The starting design is an antibody Fv modelled against the S4 RNA-binding domain of tyrosine--tRNA ligase 1 from Enterococcus faecalis. Its CDR-H3 pairs backbone to backbone with a target strand, CDR-H2 covers a hydrophobic patch, and both chains surround a lysine-rich loop.

Target sequence: KNIVDWLVDTEIEPSKRQAREDVSGGAISINGDRVTDLDFAVDPTQHFDGKFVVVRKGKKNYFLAKV

Starting design: VH: EVQLVESGGGLVQPGGSLRLSCAASGFNMDNHLMNWVRQAPGKGLEWVGEIIKILSLVTTHYAESVKGRFTISRDDSKNSLYLQMNSLKTEDTAVYYCARDHIRIGPWANPDRPFSPWGQGTTVTVSS VL: DIVMTQTPLSLSVTPGQPASISCKSSQSLLDPLGTNLLNWVLQKPGQSPQRLIYEASNRASGVPDRFSGSGSGTDFTLKISRVEAEDVGVYYCMQDVDPNTFGQGTKLEIK

Structure prediction before any mutation:
Amino acid sequence: KNIVDWLVDTEIEPSKRQAREDVSGGAISINGDRVTDLDFAVDPTQHFDGKFVVVRKGKKNYFLAKV
Amino acid sequence: EVQLVESGGGLVQPGGSLRLSCAASGFNMDNHLMNWVRQAPGKGLEWVGEIIKILSLVTTHYAESVKGRFTISRDDSKNSLYLQMNSLKTEDTAVYYCARDHIRIGPWANPDRPFSPWGQGTTVTVSS
Amino acid sequence: DIVMTQTPLSLSVTPGQPASISCKSSQSLLDPLGTNLLNWVLQKPGQSPQRLIYEASNRASGVPDRFSGSGSGTDFTLKISRVEAEDVGVYYCMQDVDPNTFGQGTKLEIK
């Protein structure tokens, strides 16, 4: 699933517009890796036995998204 | 009571290596953003780098001036933070502090966590 | 890197009088949630730094209410309503947008 849709579906972002802005602006990291590609595909199976994805939104805000 | 105690400073020649330690007590370092900050003699404060562990994910970031030469790590069994300094330069001469910073982890996060004190610092002198 | 500019670099204040320190950043310090990632840090003579203010306006635990922070975006101010002898030291603003940077410091002295 593409990062923009995924961020909205998990409620980490309130809208696709905000999600695109935050991703392109470099505010989003997925499992420790900064992502700026709007077409990045989130693969929840890569870490934590596929149970969680760790999202950083800005420097101070972390989210644990359950899969 | 929350405490941070730095150790491992000393005199080292340019090109040498040194490992600093920061022992944390009164809290577990998991889910906290931990920092190294330094202060050269007579100068202001300079951020060196940070480490955070969320679940098993460990993330570090470094100031450009130390990237590639310094490594931050942790030892969970000792609740301790380390700064490995390689290829030291005279510019690295400073007092090194560790400090805890606040973060938010939603939706379970406590956004108003109190700020802990900095450690007392440990002095590194890089000189011929 | 975000450049943090403090003014003044030095203050000499009569005890009991107010003091004000400005900190300006080269870009906005607002995070995606609208939080200003700006701290004020005091280093008293011969001591470790201590954080006074976090998120621009929140006093850290144990900090007297004569200290207050304000501002948003790129312009921030630390105020001390009534300076006391124990307030002597160097005040730094620090931004928490990656990578962290500090202002040059403002040395506060008592007249």
């Amino acid at each position: 699933k593409n990062i923009v849709d995924w961020l909205v579906d998990t409620e980490i972002e309130p809208s696709k517009r905000q999600a695109r802005e935050d991703v392109s602006g470099g505010a989003i990291s997925i499992n420790g890796d900064r992502v700026t590609d709007l077409d990045f595909a989130v693969d929840p199976t890569q870490h934590f036995d596929g149970k969680f994805v760790v999202v950083r939104k800005g420097k101070k805000n972390y989210f644990l998204a359950k899969v | 009571e929350v405490q941070l105690v730095e150790s491992g400073g000393g005199l080292v020649q340019p090109g040498g290596s040194l490992r600093l330690s920061c022992a944390a007590s009164g809290f577990n370092m998991d889910n906290h953003l931990m920092n190294w900050v330094r202060q050269a003699p007579g100068k202001g404060l300079e951020w060196v780098g940070e480490i955070i562990k969320i679940l098993s994910l460990v993330t570090t970031h470094y100031a450009e001036s130390v990237k590639g030469r310094f490594t931050i790590s942790r030892d969970d069994s000792k609740n301790s933070l380390y700064l490995q300094m390689n290829s030291l330069k005279t510019e690295d001469t400073a007092v090194y502090y560790c400090a805890r910073d606040h973060i938010r982890i939603g939706p379970w996060a406590n956004p108003d966590r109190p700020f802990s004190p900095w450690g007392q610092g440990t002095t590194v002198t890089v000189s011929s | 890197d975000i450049v943090m500019t403090q003014t003044p670099l030095s203050l000499s204040v009569t005890p009991g009088q107010p003091a004000s320190i400005s900190c300006k950043s080269s870009q906005s310090l607002l995070d995606p949630l609208g939080t200003n990632l700006l701290n004020w840090v005091l280093q008293k003579p011969g001591q470790s730094p201590q954080r006074l203010i976090y998120e621009a306006s929140n006093r850290a635990s144990g900090v007297p209410d004569r200290f207050s922070g304000s501002g948003s975006g790129t312009d921030f101010t630390l105020k001390i309503s009534r300076v006391e002898a124990e307030d002597v030291g160097v005040y730094y603003c620090m931004q928490d947008v990656d990578p962290n940077t500090f202002g040059q410091g403002t040395k506060l002295e008592i007249k």

Residues are numbered sequentially along each chain, not by an antibody scheme. In the target's loop, K59 forms a salt bridge with heavy-chain E50, and K60 with heavy-chain D101 and light-chain D96. All structures and changes in binding are computed, and none is confirmed by experiment. Each trial modifies the parent sequence, meaning the best design so far.

Trial 1 makes the light-chain replacement L33F, which the calculations find neutral toward complex formation. In CDR-L1, leucine rests against target N61, and phenylalanine also reaches target K57 and F63. The wider contact brings no evident benefit, so leucine stays.

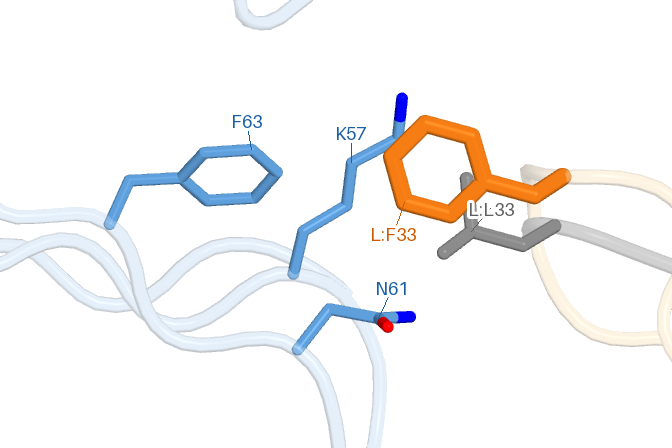
Light-chain L33F, with the old side chain gray, the new one orange, and target K57, N61 and F63 blue. These views use one predicted model apiece and draw its polar contacts as dashes; the text goes by what most predictions agree on, which may be fewer bonds.

In trial 2, heavy-chain I52K + light-chain D98W loses to the parent sequence on predicted affinity. The isoleucine lies against target Y62, and the aspartate forms a salt bridge with target R34. The variant cannot be placed reliably. Lysine at a hydrophobic contact and the bulk of tryptophan are both plausible causes.

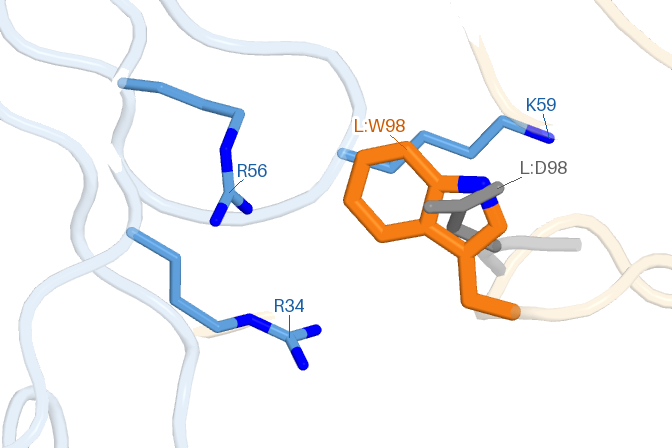
Light-chain D98W with target R34, R56 and K59.

Trial 3 compares heavy-chain L33H with the parent sequence, and the prediction is worse. This CDR-H1 leucine only grazes target K59 and K60. With no dependable model of the histidine variant, the contacts leave the loss unexplained.

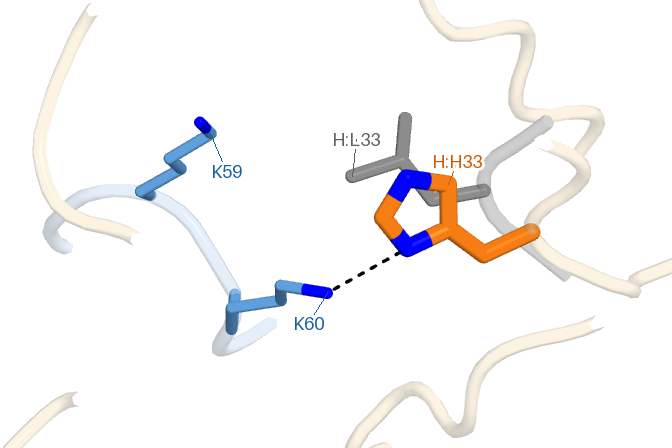
Heavy-chain L33H with target K59 and K60.

Introducing heavy-chain L55I + S56W in trial 4 leaves predicted affinity about the same. In CDR-H2, isoleucine keeps leucine's contacts with target F48 and L64 but loses F52. Where serine brushes target F48, tryptophan lies against N31, H47 and F48, while heavy-chain L57 trades target F48 for G32. Gains and losses may cancel, and neither replacement is kept.

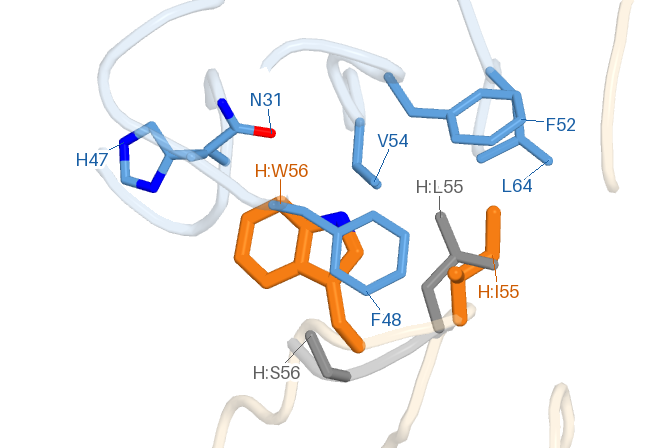
Heavy-chain L55I + S56W with target N31, H47, F48, F52 and L64.

The trial 5 variant, heavy-chain R104N + light-chain P32A, shows essentially unchanged binding in the model. Asparagine preserves the backbone hydrogen bonds to target K60 and Y62 and adds packing and a hydrogen bond with N61. Alanine keeps proline's contact with target K57 but loses G58, possibly offsetting that gain. The parent sequence stands.

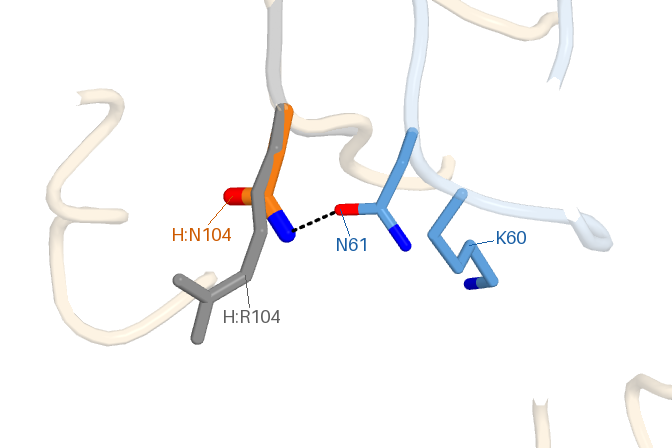
Heavy-chain R104N with target K60 and N61.

In trial 6, the calculations indicate that heavy-chain I103W disfavors complex formation. This CDR-H3 isoleucine fits against target K60 and Y62. Tryptophan may be too large for that space, although there is no reliable structure to show it.

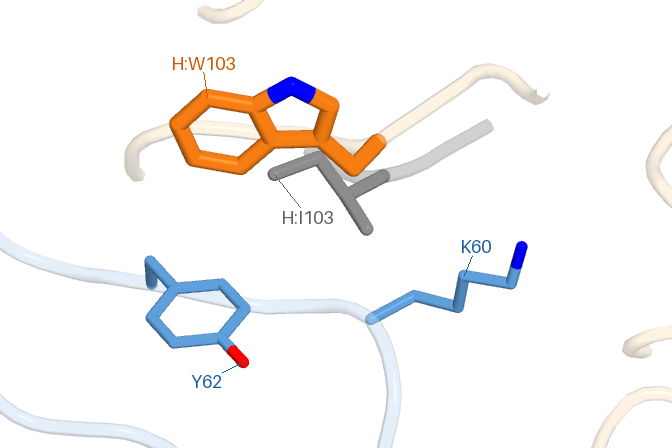
Heavy-chain I103W with target K60 and Y62.

In trial 7, heavy-chain I52V + light-chain D98S ties with the parent sequence on predicted affinity and is not kept. Valine scarcely reaches target Y62, and serine gives up the salt bridge to target R34, merely brushing K59. Neither original contact seems essential, suggesting that the loss in trial 2 comes from what is introduced.

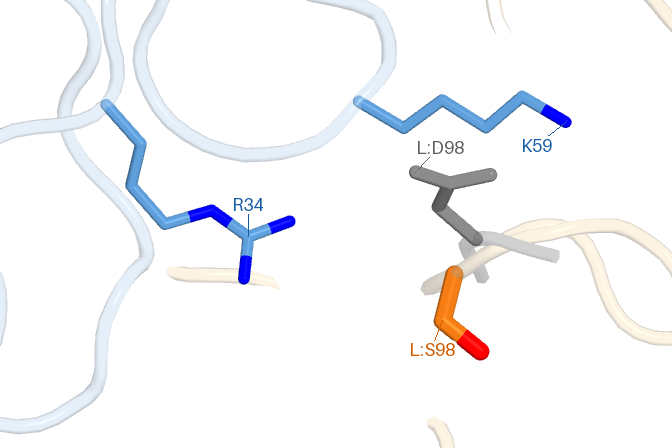
Light-chain D98S with target R34 and K59.

Trial 8 sets heavy-chain H102Q + I103V against the parent sequence, and the two are computed to be about equivalent. Glutamine retains the backbone hydrogen bond to target K60, and valine still meets K60 and Y62. Heavy-chain G106 gains a backbone bond to target L64. A smaller branched side chain appears tolerable at heavy-chain 103, but the pair is not adopted.

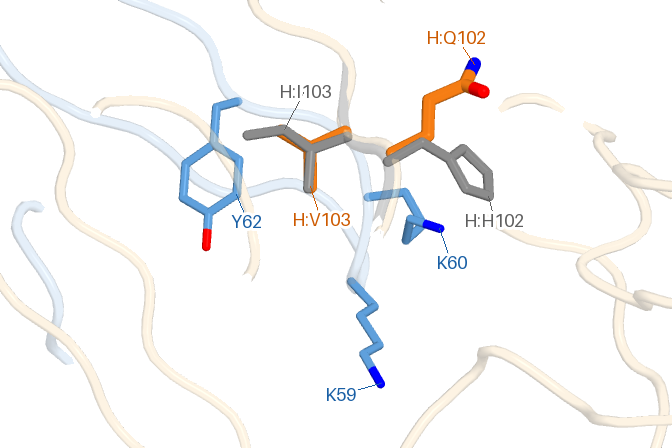
Heavy-chain H102Q + I103V with target K59, K60 and Y62.

Introducing heavy-chain R104Y + W108Y in trial 9 raises predicted affinity, and both replacements enter the parent sequence. Heavy-chain Y104 keeps the backbone bonds to target K60 and Y62, while position 108 shifts from target K66 to L64. Target L64 also gains packing from heavy-chain I105 and a backbone bond from heavy-chain G106, while losing heavy-chain L55. A closer fit along the strand may help, as may removing an arginine near target lysines, but the replacements cannot be credited separately.

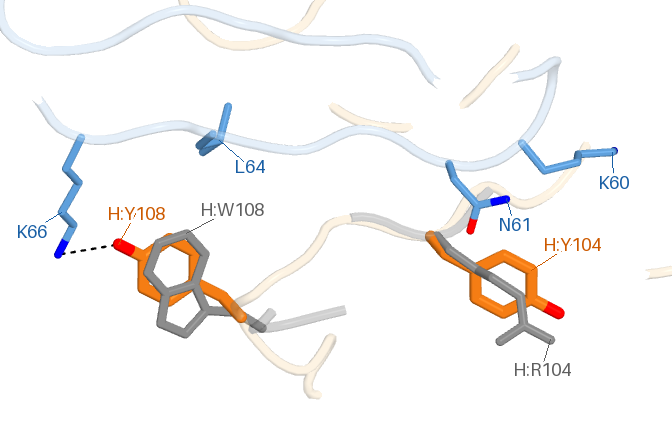
Heavy-chain R104Y + W108Y with target K60, N61, L64 and K66.

The trial 10 variant, heavy-chain Y104L, shows reduced predicted binding. Tyrosine bonds to target K60 and Y62 through its backbone, as leucine could in principle, yet no trustworthy pose emerges. The side chain evidently matters, for reasons these contacts do not reveal.

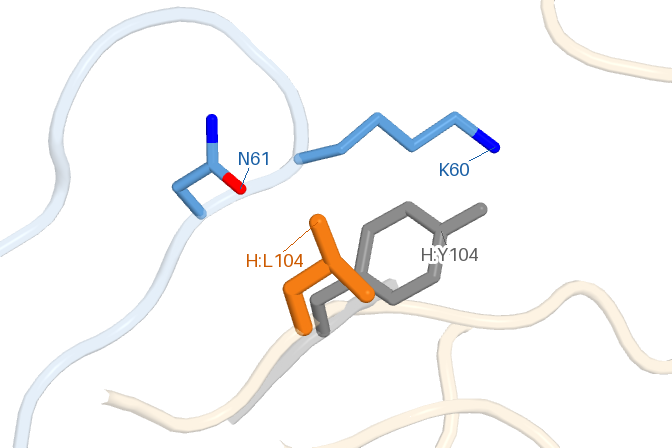
Heavy-chain Y104L with target K60 and N61.

In trial 11, the calculations indicate that light-chain L37I favors complex formation, and it is carried forward. Both isomers lie against target K60 from CDR-L1, but with isoleucine present, light-chain D96 also packs against target K59. Moving the branch point may refine the fit around the lysines.

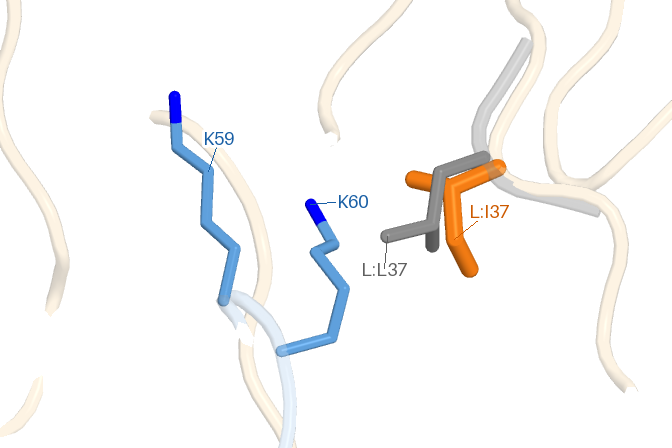
Light-chain L37I with target K59 and K60.

In trial 12, heavy-chain H32I + H102G loses heavily to the parent sequence on predicted affinity. Heavy-chain position 32 has no lasting target contact with either residue. Glycine at 102 keeps the backbone hydrogen bond to target K60 but loses the packing that histidine now makes there, and light-chain L33 loses target K57. Lost packing or a more flexible CDR-H3 could be responsible, though an indirect effect of H32I is also possible.

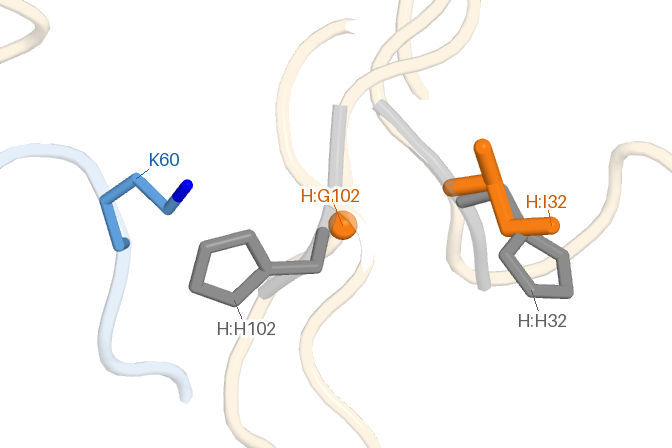
Heavy-chain H32I + H102G with target K60.

Trial 13 compares heavy-chain L55I alone with the parent sequence, and the prediction is far worse. Leucine contacts target F48 and F52, and isoleucine contacts these and L64, so the contacts do not explain the loss. The tie in trial 4 may reflect compensation by heavy-chain S56W or the different parent sequence.

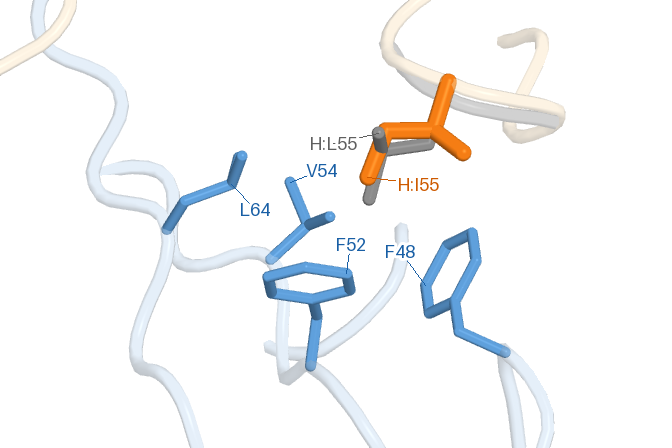
Heavy-chain L55I with target F48, F52, V54 and L64.

Introducing light-chain N100S in trial 14 sharply lowers predicted affinity. This CDR-L3 asparagine hydrogen-bonds to target K59. Serine may be too short to do the same, but the variant's placement is uncertain.

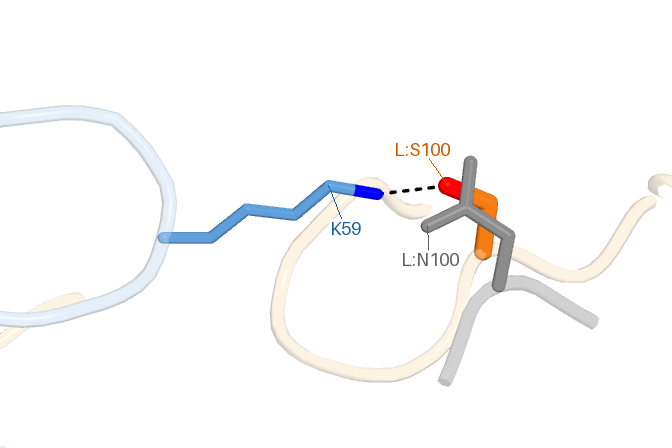
Light-chain N100S with target K59.

The trial 15 variant, heavy-chain L57S, shows greatly reduced predicted binding. Leucine nestles among target N31, G32, F48 and V54. No reliable structure is obtained for serine, which is probably too small and polar to fill this largely hydrophobic site.

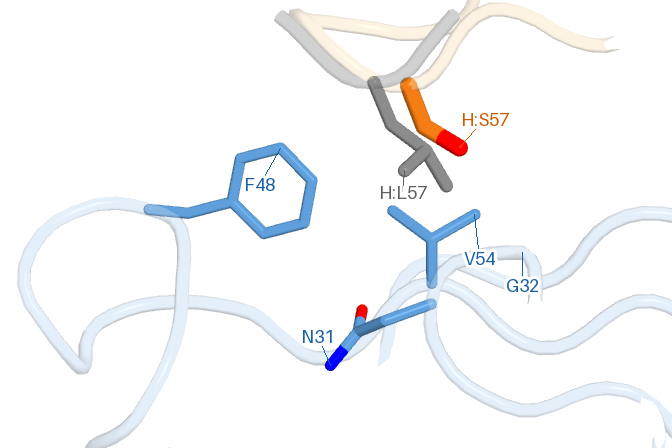
Heavy-chain L57S with target N31, G32, F48 and V54.

In trial 16, the calculations indicate that heavy-chain G106W strongly favors complex formation, and it joins the parent sequence. Glycine here offers only backbone bonding to target Y62. Tryptophan keeps this, bonds to the backbone of target L64, hydrogen-bonds to N61 and lies against F63. Target N61 also gains packing from heavy-chain Y104 and loses its hydrogen bond to light-chain D31. The indole probably helps by covering surface that glycine cannot reach while supporting the strand pairing.

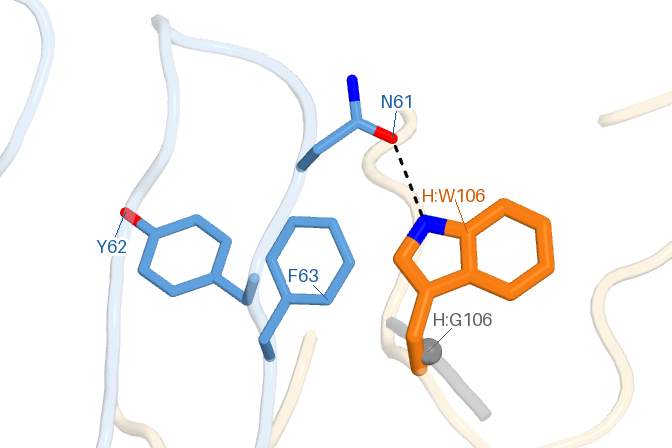
Heavy-chain G106W with target N61, Y62 and F63.

In trial 17, heavy-chain I105Y loses to the parent sequence on predicted affinity by a wide margin. Isoleucine contacts target L64, and tyrosine adds Y62, while heavy-chain L57 loses target G32. The ring may disturb neighboring packing, but the contacts give no clear cause for so large a loss.

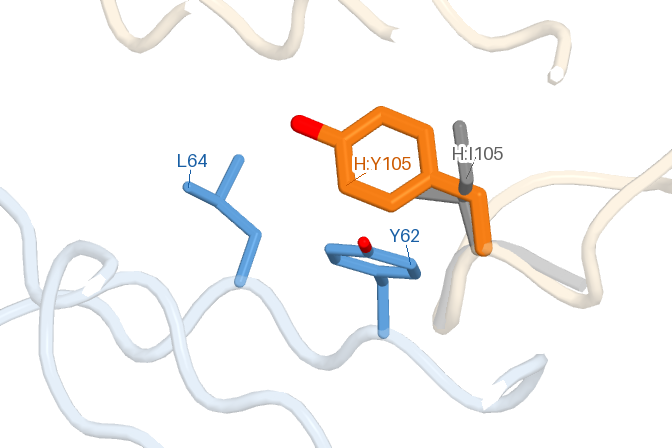
Heavy-chain I105Y with target Y62 and L64.

Trial 18 sets heavy-chain I105R against the parent sequence, and the computed result is far worse. Arginine only skims target Y62 and L64, and heavy-chain I103 loses its packing on target K60. Together with trial 17, this suggests that the site suits a compact hydrophobic side chain.

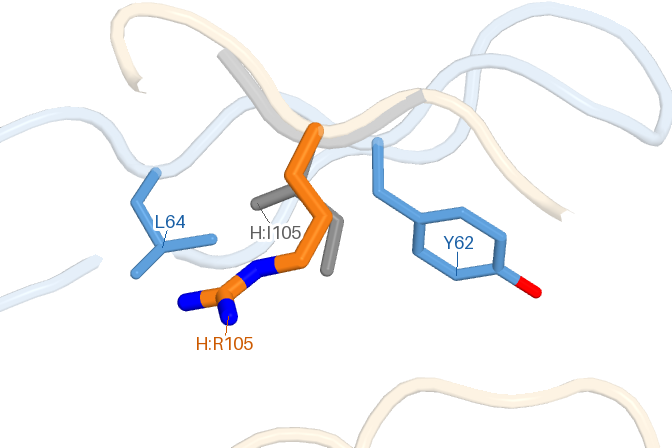
Heavy-chain I105R with target Y62 and L64.

The best design carries heavy-chain R104Y + G106W + W108Y and light-chain L37I. It is predicted to bind far better than the starting design, and its interface is modelled with confidence.

Final design: VH: EVQLVESGGGLVQPGGSLRLSCAASGFNMDNHLMNWVRQAPGKGLEWVGEIIKILSLVTTHYAESVKGRFTISRDDSKNSLYLQMNSLKTEDTAVYYCARDHIYIWPYANPDRPFSPWGQGTTVTVSS VL: DIVMTQTPLSLSVTPGQPASISCKSSQSLLDPLGTNILNWVLQKPGQSPQRLIYEASNRASGVPDRFSGSGSGTDFTLKISRVEAEDVGVYYCMQDVDPNTFGQGTKLEIK

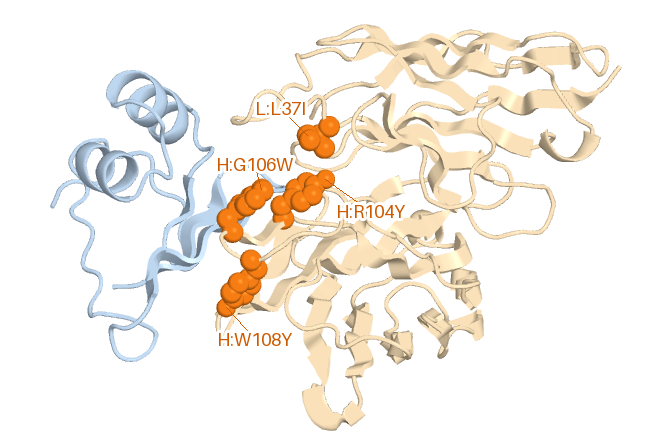
The final complex, with the target pale blue, the binder pale orange, and side chains that differ from the start as orange spheres.

Against this target, the predictions favor a CDR-H3 whose backbone pairs with target K60, Y62 and L64. On the heavy chain, they favor tryptophan at 106 to cover target F63, tyrosines at 104 and 108 (introduced together), and compact aliphatic residues at 103 and 105. Leucines at heavy-chain 55 and 57 suit the hydrophobic patch around target F48. Around target K59 and K60, the favored design keeps the acidic heavy-chain E50 and D101 and light-chain D96, none of them varied here, along with light-chain N100 and I37.

The predictions disfavor large side chains at heavy-chain 103 and 105, leucine at heavy-chain 104, histidine at heavy-chain 33, a lone change to isoleucine at heavy-chain 55, and serine at heavy-chain 57 or light-chain 100. They also disfavor the pairs heavy-chain H32I + H102G and heavy-chain I52K + light-chain D98W. Touching more target residues does not by itself improve predicted binding, and side-chain shape appears to matter even between isomers.